The target is a reductase C-terminal domain-containing protein from Sphingopyxis, and the sequence used here may be just one domain of it.

Target sequence: MLNGANANARTAMAGISSGANELSLRGDPATGAFSVFCFRDRRLLAVESVNRPQDQRAARKLILTQGLTPDQARDEDADLRAITAVRQECIGA

The binder is a nanobody of 122 residues, with this starting sequence: QVQLQESGGGLVQAGGSLRLSCAASGTILVLNLMGWYRQAPGKERELVASIFSGGSTKYADSVKGRFTISRDNAKNTVYLQMNSLKPEDTAVYYCAVLQILGLSGLKYSHYWGQGTQVTVSS

Residues are numbered sequentially along each chain, not by an antibody scheme. The target's site centres on strands bearing hydrophobic L23, L25, F34, V36 and V50, along with C38 and acidic E48. Around them lie the loop residues S17, G27 and D28 and the helical residues P29, A30 and R74. The nanobody meets this surface with its three binding loops, CDR1 to CDR3, and part of its framework.

Every structure and every effect on binding described here comes from computation, not experiment. Each design makes substitutions in the template, meaning the best design so far, and is compared with it.

## Design 1: position 111

Will Y to W at position 111, in CDR3, let the binder engage the target more strongly?

Prediction: Yes, more strongly.

Both rings rest against the target's N3 and G4, near the start of its chain. The larger tryptophan may cover that stretch better, but the unchanged partners offer no clear explanation. This design becomes the template.

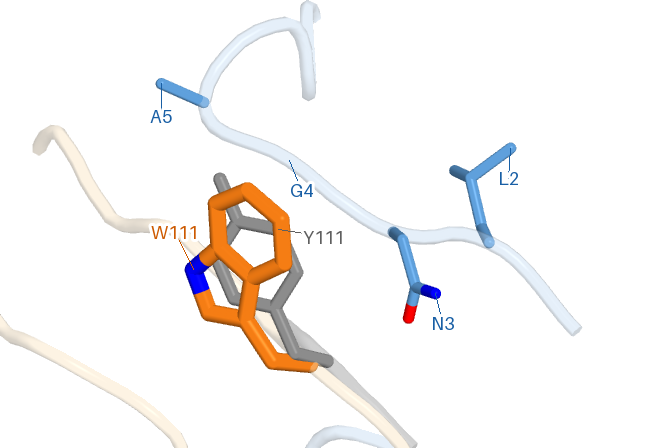
Y to W at position 111 beside target L2, N3, G4 and A5, with the old side chain gray, the new one orange and target residues blue. These views use one predicted model apiece and draw its polar contacts as dashes; the text follows the consensus of the predictions, so the two can differ.

## Design 2: position 109

With S to K at position 109, in CDR3, is binding tightened or loosened?

Prediction: Loosened, by the look of it.

The serine sits against target A5, whereas the lysine only grazes G4. Nearby, the binder's H110 and W112 lose hydrogen bonds to target G4 and N3, and W111 loses touch with G4. The long side chain seems to unsettle this stretch, and the template stays.

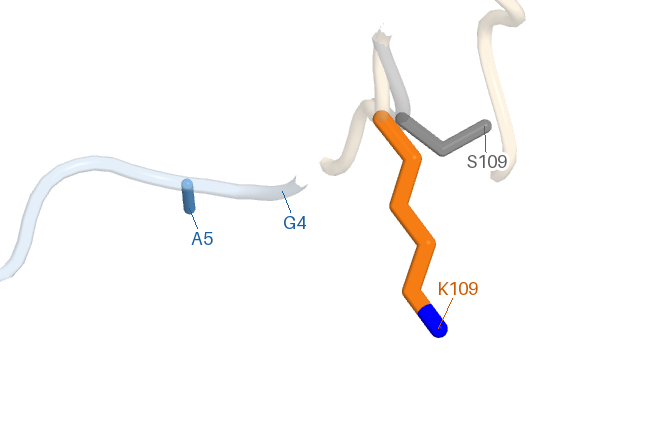
S to K at position 109, with target G4 and A5.

## Design 3: position 31

What is the expected outcome of L to V at position 31, in CDR1?

Prediction: Likely comparable to the template.

Leucine and the shorter valine each just brush target L23, so there is probably little to lose by trimming this side chain. The template keeps L31.

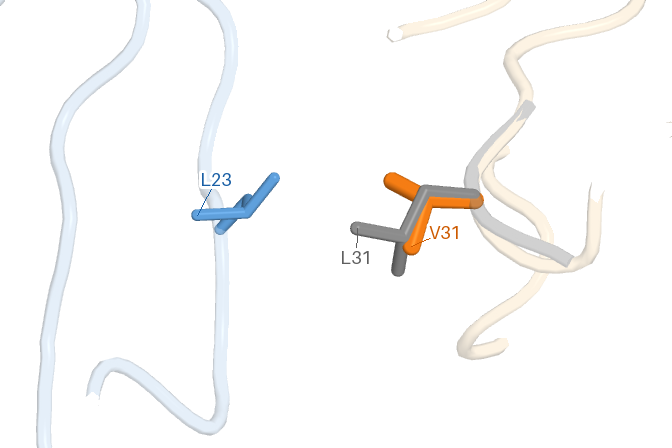
L to V at position 31, with target L23.

## Design 4: positions 52 and 108

How does the binder fare with F to I at position 52, in CDR2, and Y to W at position 108, in CDR3?

Prediction: It binds far more weakly than the template.

In the template, F52 covers target L23 and L25, and Y108 lies against target F34 and V50. The variant has no reliable modelled placement. Both replacements remain largely hydrophobic, so shape may be the problem, though either could be responsible. Neither is kept.

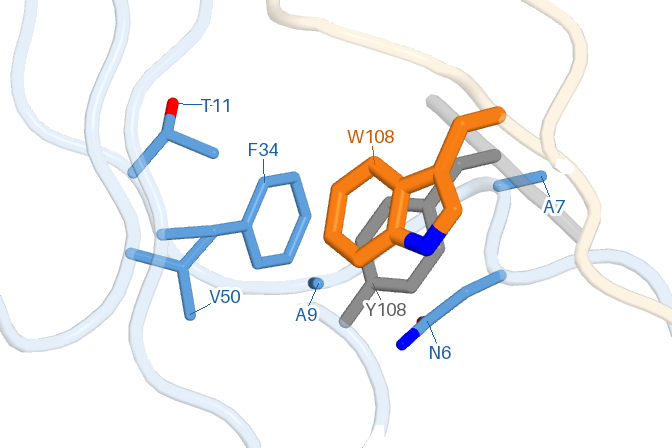
Y to W at position 108, with target N6, A7, A9, T11, F34 and V50.

## Design 5: positions 52 and 98

Will F to Y at position 52 and L to K at position 98, in CDR3, strengthen the binder's hold?

Prediction: No, it holds far less strongly.

The binder's L98 normally nestles against target P29 and F34, and F52 against the two target leucines. A charge and a hydroxyl could both be costly on such nonpolar surfaces, but the pose is too uncertain to show this. The pair is dropped.

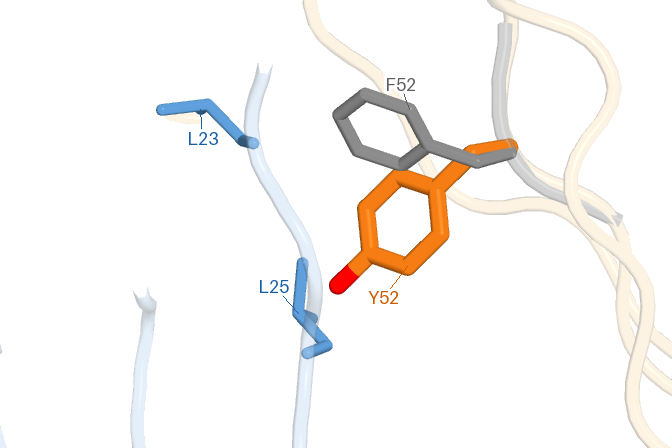
F to Y at position 52, laid onto the template's pose, with target L23 and L25.

## Design 6: position 58

With K to H at position 58, in CDR2, is binding tightened or loosened?

Prediction: It appears loosened.

The lysine forms a salt bridge with target E76 and a hydrogen bond to the backbone of target G27. Histidine, shorter and mostly uncharged, leans on target R74 instead, while the binder's L98 takes over contact with target L25 from F52. Losing the lysine's polar reach probably explains the decline, and K58 stays.

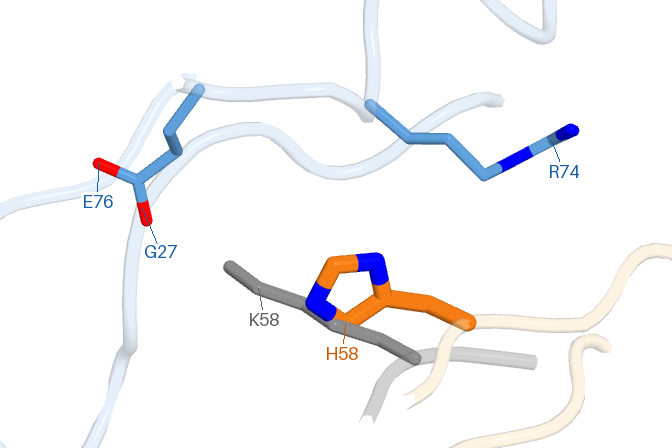
K to H at position 58, with target G27, R74 and E76.

## Design 7: positions 109 and 111

What should we expect from S to Y at position 109 together with W to Y at position 111?

Prediction: Likely much impaired relative to the template.

These residues adjoin target N3, G4 and A5 in the template, but the variant cannot be placed with confidence. Restoring Y111 undoes the earlier gain, and a ring may fit poorly where the serine was. Their shares cannot be separated, and neither is retained.

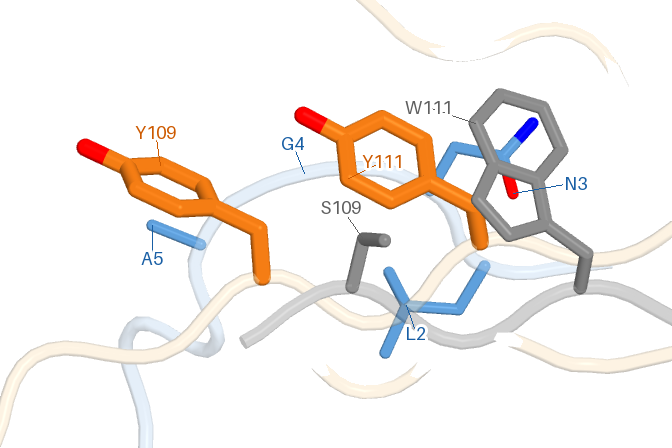
S to Y at position 109 and W to Y at position 111, with target L2, N3, G4 and A5.

## Design 8: position 109

How does the variant with only S to V at position 109 bind?

Prediction: It binds much more weakly than the template.

Serine's contact with target A5 gives way to an uncertain pose. Valine is only modestly larger, but it branches close to the backbone and may disturb the loop's shape. The template is unchanged.

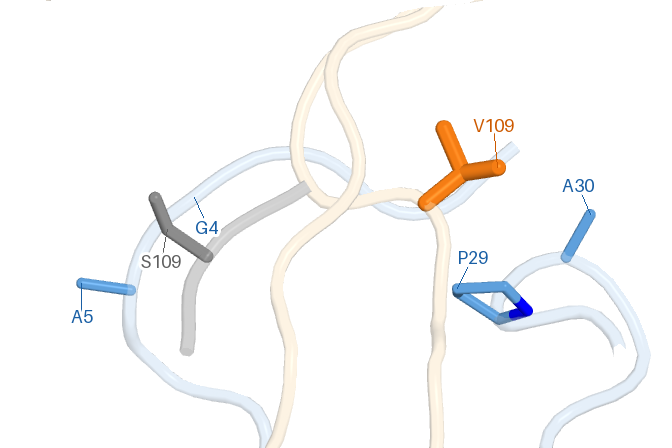
S to V at position 109, laid onto the template's pose, with target G4, A5, P29 and A30.

## Design 9: positions 52 and 100

Will F to W at position 52 and I to F at position 100, in CDR3, make the binder engage more strongly?

Prediction: No, far less strongly.

W52 keeps target L23 and L25 and adds a hydrogen bond to the L23 backbone. F100 keeps target V36 and reaches F34, while the binder's K58 meets target R74. However, the binder's L103 leaves target C38 and E48, and S104 loses a backbone hydrogen bond with target S17. The added bulk seems to unseat part of CDR3, outweighing the local gains. Both substitutions are discarded.

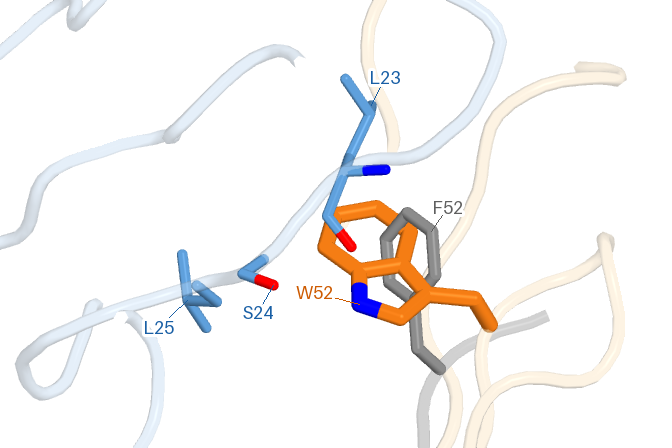
F to W at position 52, with target L23, S24 and L25.

## Design 10: positions 56, 103 and 106

With S to T at position 56 in CDR2, plus L to H at position 103 and L to F at position 106 in CDR3, is binding tightened or loosened?

Prediction: Greatly loosened, by the look of it.

In the template, S56 touches target R74. L103 fits among target S17, L23, C38 and E48, and L106 among F34, V36 and E48. No dependable pose emerges for the variant. The two well-surrounded leucines are the natural suspects, but this design cannot assign blame. None of the three is kept.

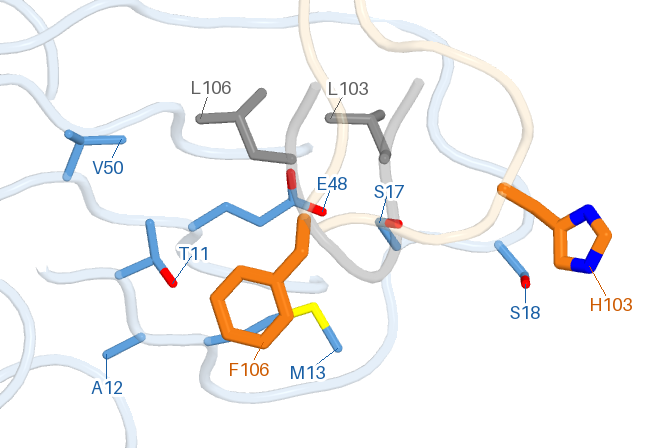
L to H at position 103 and L to F at position 106, with target T11, A12, M13, S17, S18, E48 and V50.

## Design 11: positions 56 and 109

What is the expected outcome of S to W at position 56 with S to K at position 109?

Prediction: Likely improved relative to the template.

Where serine touched only target R74, W56 spreads across S24, L25 and R74 and hydrogen bonds to the backbone of target L23. The binder's K58 trades its E76 salt bridge for contact with target R74 and a hydrogen bond to the L25 backbone. K109 has no lasting partner, F52 lets go of target L25, and W111 of target G4.

Design 2 carried the same lysine alone and scored worse, so the gain points to W56. Its broad ring and hydrogen-bonding NH appear to suit a strand offering both a leucine and accessible backbone. This design becomes the template, with both substitutions.

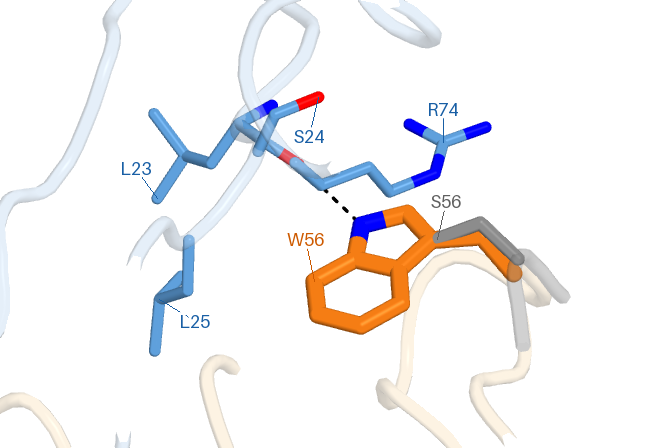
S to W at position 56, with target L23, S24, L25 and R74.

## Design 12: position 33

How does the variant with L to Y at position 33, in CDR1, compare?

Prediction: It binds far more weakly than the template.

The leucine only skims target L25 and P29. Tyrosine presses onto L25, but the binder's W56 loses that residue, and K58 loses both its hydrogen bond to the L25 backbone and its close contact with target R74. The ring apparently competes with CDR2 for the same surface, so L33 stays.

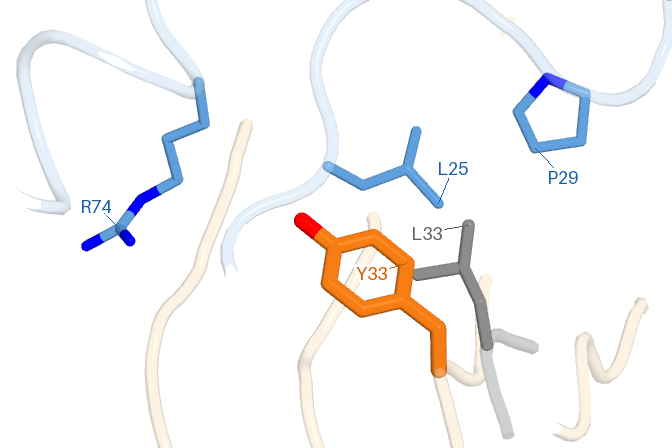
L to Y at position 33, with target L25, P29 and R74.

## Design 13: position 103

Will L to H at position 103, on its own, let the binder engage more strongly?

Prediction: No, much less strongly.

Leucine fills the space between target S17, L23, C38 and E48, and with histidine the binder finds no convincing position. A flat, polar ring probably suits that space poorly. This substitution may have been enough to account for design 10, and it is dropped again.

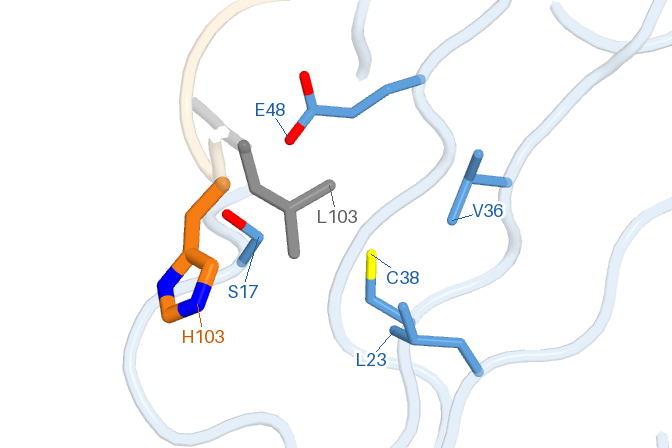
L to H at position 103, laid onto the template's pose, with target S17, L23, V36, C38 and E48.

## Design 14: position 106

With L to H at position 106, is binding tightened or loosened?

Prediction: Sharply loosened, it seems.

The leucine lies against target F34, V36 and E48, and its backbone hydrogen bonds to E48. The variant's pose is unreliable. Histidine has the same backbone, so the likely cause is a side chain mismatched in shape or polarity. The template keeps L106.

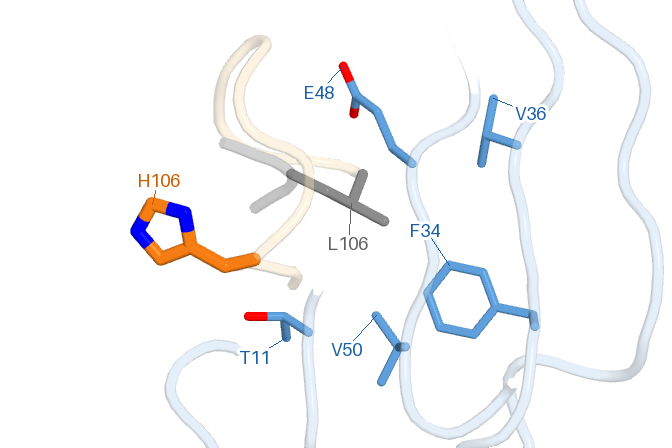
L to H at position 106, with target T11, F34, V36, E48 and V50.

## Design 15: positions 52 and 58

What should we expect from F to R at position 52 with K to T at position 58?

Prediction: Likely much impaired relative to the template.

F52 now rests on target L23, and K58 hydrogen bonds to the backbones of target L25 and R74. The modelling cannot settle where the variant sits. Arginine brings charge to a nonpolar contact, and threonine lacks lysine's reach, so either could be at fault. Neither is kept.

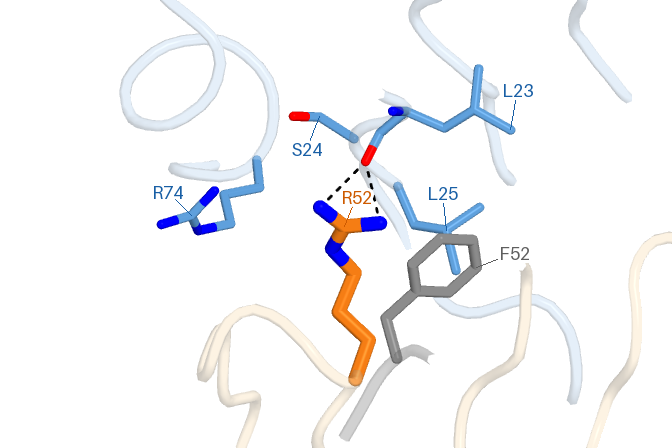
F to R at position 52, with target L23, S24, L25 and R74.

## Design 16: positions 104 and 106

How does the binder fare with S to F at position 104 and L to S at position 106, both in CDR3?

Prediction: It binds far more weakly than the template.

The template's S104 hydrogen bonds to target S17 through its side chain, and to S17 and E48 through backbone interactions. The variant has no trustworthy pose. Phenylalanine removes the hydroxyl, while serine at 106 would leave target F34 and V36 less covered. Either may matter, and the template stands.

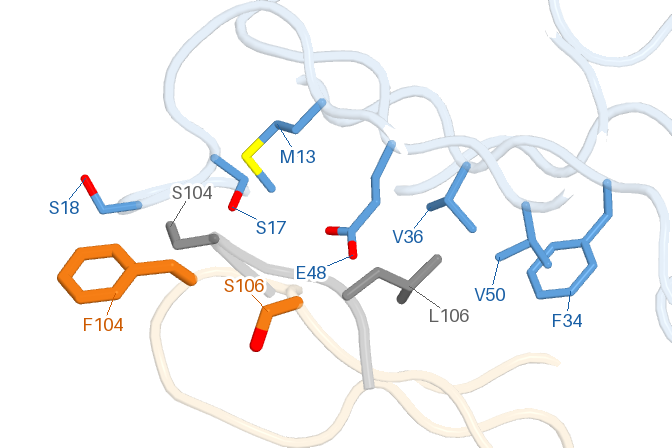
S to F at position 104 and L to S at position 106, with target M13, S17, S18, F34, V36, E48 and V50.

## Design 17: positions 52 and 111

Will F to P at position 52 and W to M at position 111 strengthen the binder's hold?

Prediction: No, it holds less strongly.

Proline still touches target L23, while M111 gives up tryptophan's faint contact with target L2 and N3. The binder's G54 gains a backbone hydrogen bond with target L23, L33 meets target L25, and W56 reaches target E22. But W56 loses L25 and its hydrogen bond to L23, and the binder's L31 leaves L23 too. The rearranged CDR2 seems a poorer fit, though neither substitution is tested alone. Both are dropped.

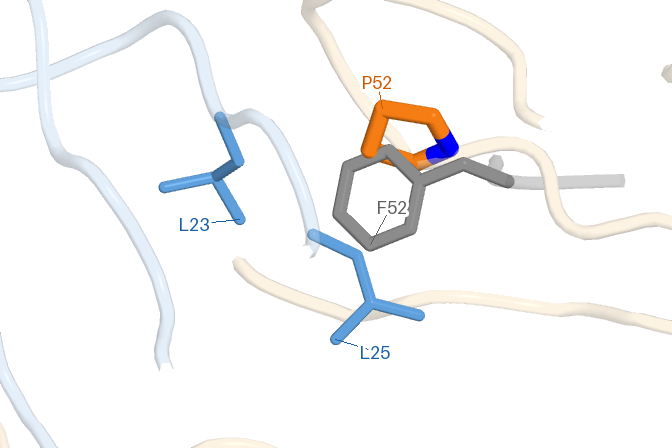
F to P at position 52, with target L23 and L25.

## Design 18: positions 100, 108 and 109

With I to F at position 100, Y to F at position 108 and K to R at position 109, is binding tightened or loosened?

Prediction: Greatly loosened, by all appearances.

In the template, I100 lightly touches target L23, L25 and V36, Y108 lies on target F34 and V50, and K109 has no steady partner. These fairly conservative changes leave the pose unresolved. F100 also featured in design 9, which suggests crowding without proving it. None is carried forward.

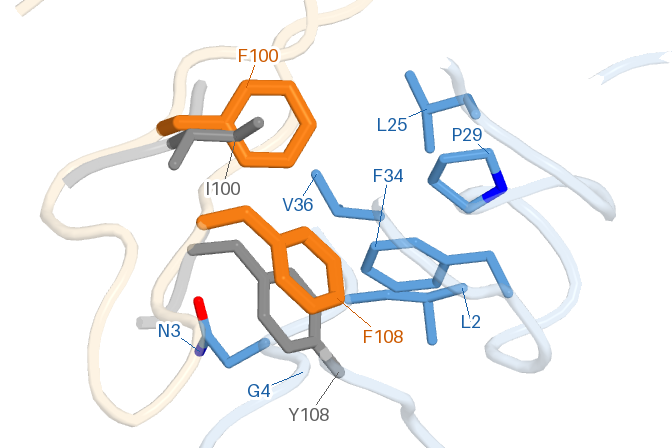
I to F at position 100 and Y to F at position 108, with target L2, N3, G4, L25, P29, F34 and V36.

## Design 19: positions 30, 110 and 111

What is the expected outcome of V to K at position 30 in CDR1, with H to L at position 110 and W to Y at position 111 in CDR3?

Prediction: Likely improved relative to the template.

Neither residue at position 30 holds a contact with the target. L110 touches target P29 and A30 more lightly than histidine did, and Y111 loses tryptophan's slight contact with target L2 and N3. The contacts do not explain the gain, and no single substitution can claim it. All three are kept.

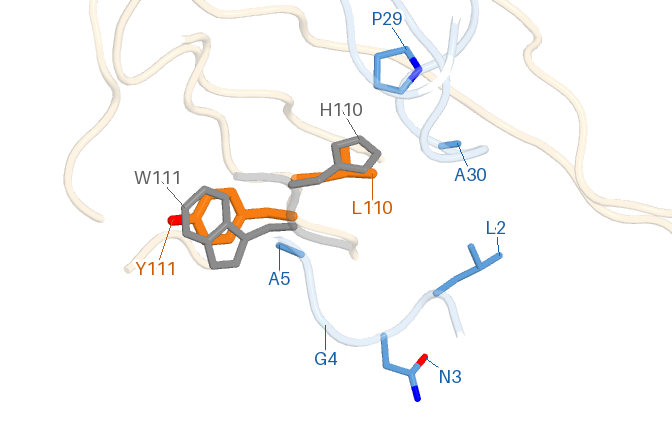
H to L at position 110 and W to Y at position 111, with target L2, N3, G4, A5, P29 and A30.

## What this target wants

Design 19 is the best overall, with a confidently modelled interface and far better predicted binding than the start. It carries K30, W56, K109 and L110, while position 111 has returned to its original tyrosine.

Final sequence: QVQLQESGGGLVQAGGSLRLSCAASGTILKLNLMGWYRQAPGKERELVASIFSGGWTKYADSVKGRFTISRDNAKNTVYLQMNSLKPEDTAVYYCAVLQILGLSGLKYKLYWGQGTQVTVSS

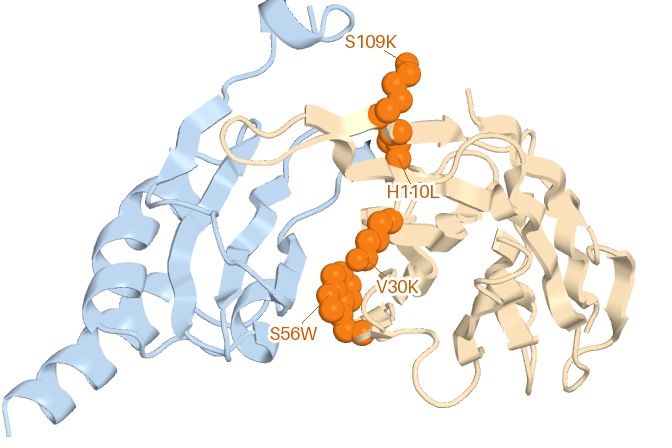
The final complex, with the target pale blue, the binder pale orange and side chains that differ from the start as orange spheres.

The predictions favor a CDR3 with leucines at 103 and 106, set against target L23, C38, F34 and V36. Between them, the binder's S104 and G105 supply hydrogen bonds to target S17 or E48. Hydrophobic L98 and aromatic Y108 extend the cover to target P29 and V50, though neither is varied alone. In the framework, the untested Y37 hydrogen bonds to target D28 and joins W112 against target A30.

In CDR2, the predictions favor tryptophan at 56, for its broad face and its bond to the target's L23 backbone, and lysine at 58, for its long polar reach. F52 is best left against target L23, since every design replacing it fares worse, although always with another substitution present.

The predictions argue against histidine in place of either leucine at 103 or 106, valine at 109, and a bulky ring at 33 or, less certainly, 100. Position 31 tolerates valine, and the preference at 111 appears to depend on the rest of the design. Above all, they favor added contacts that leave the main CDR2 and CDR3 anchors in place.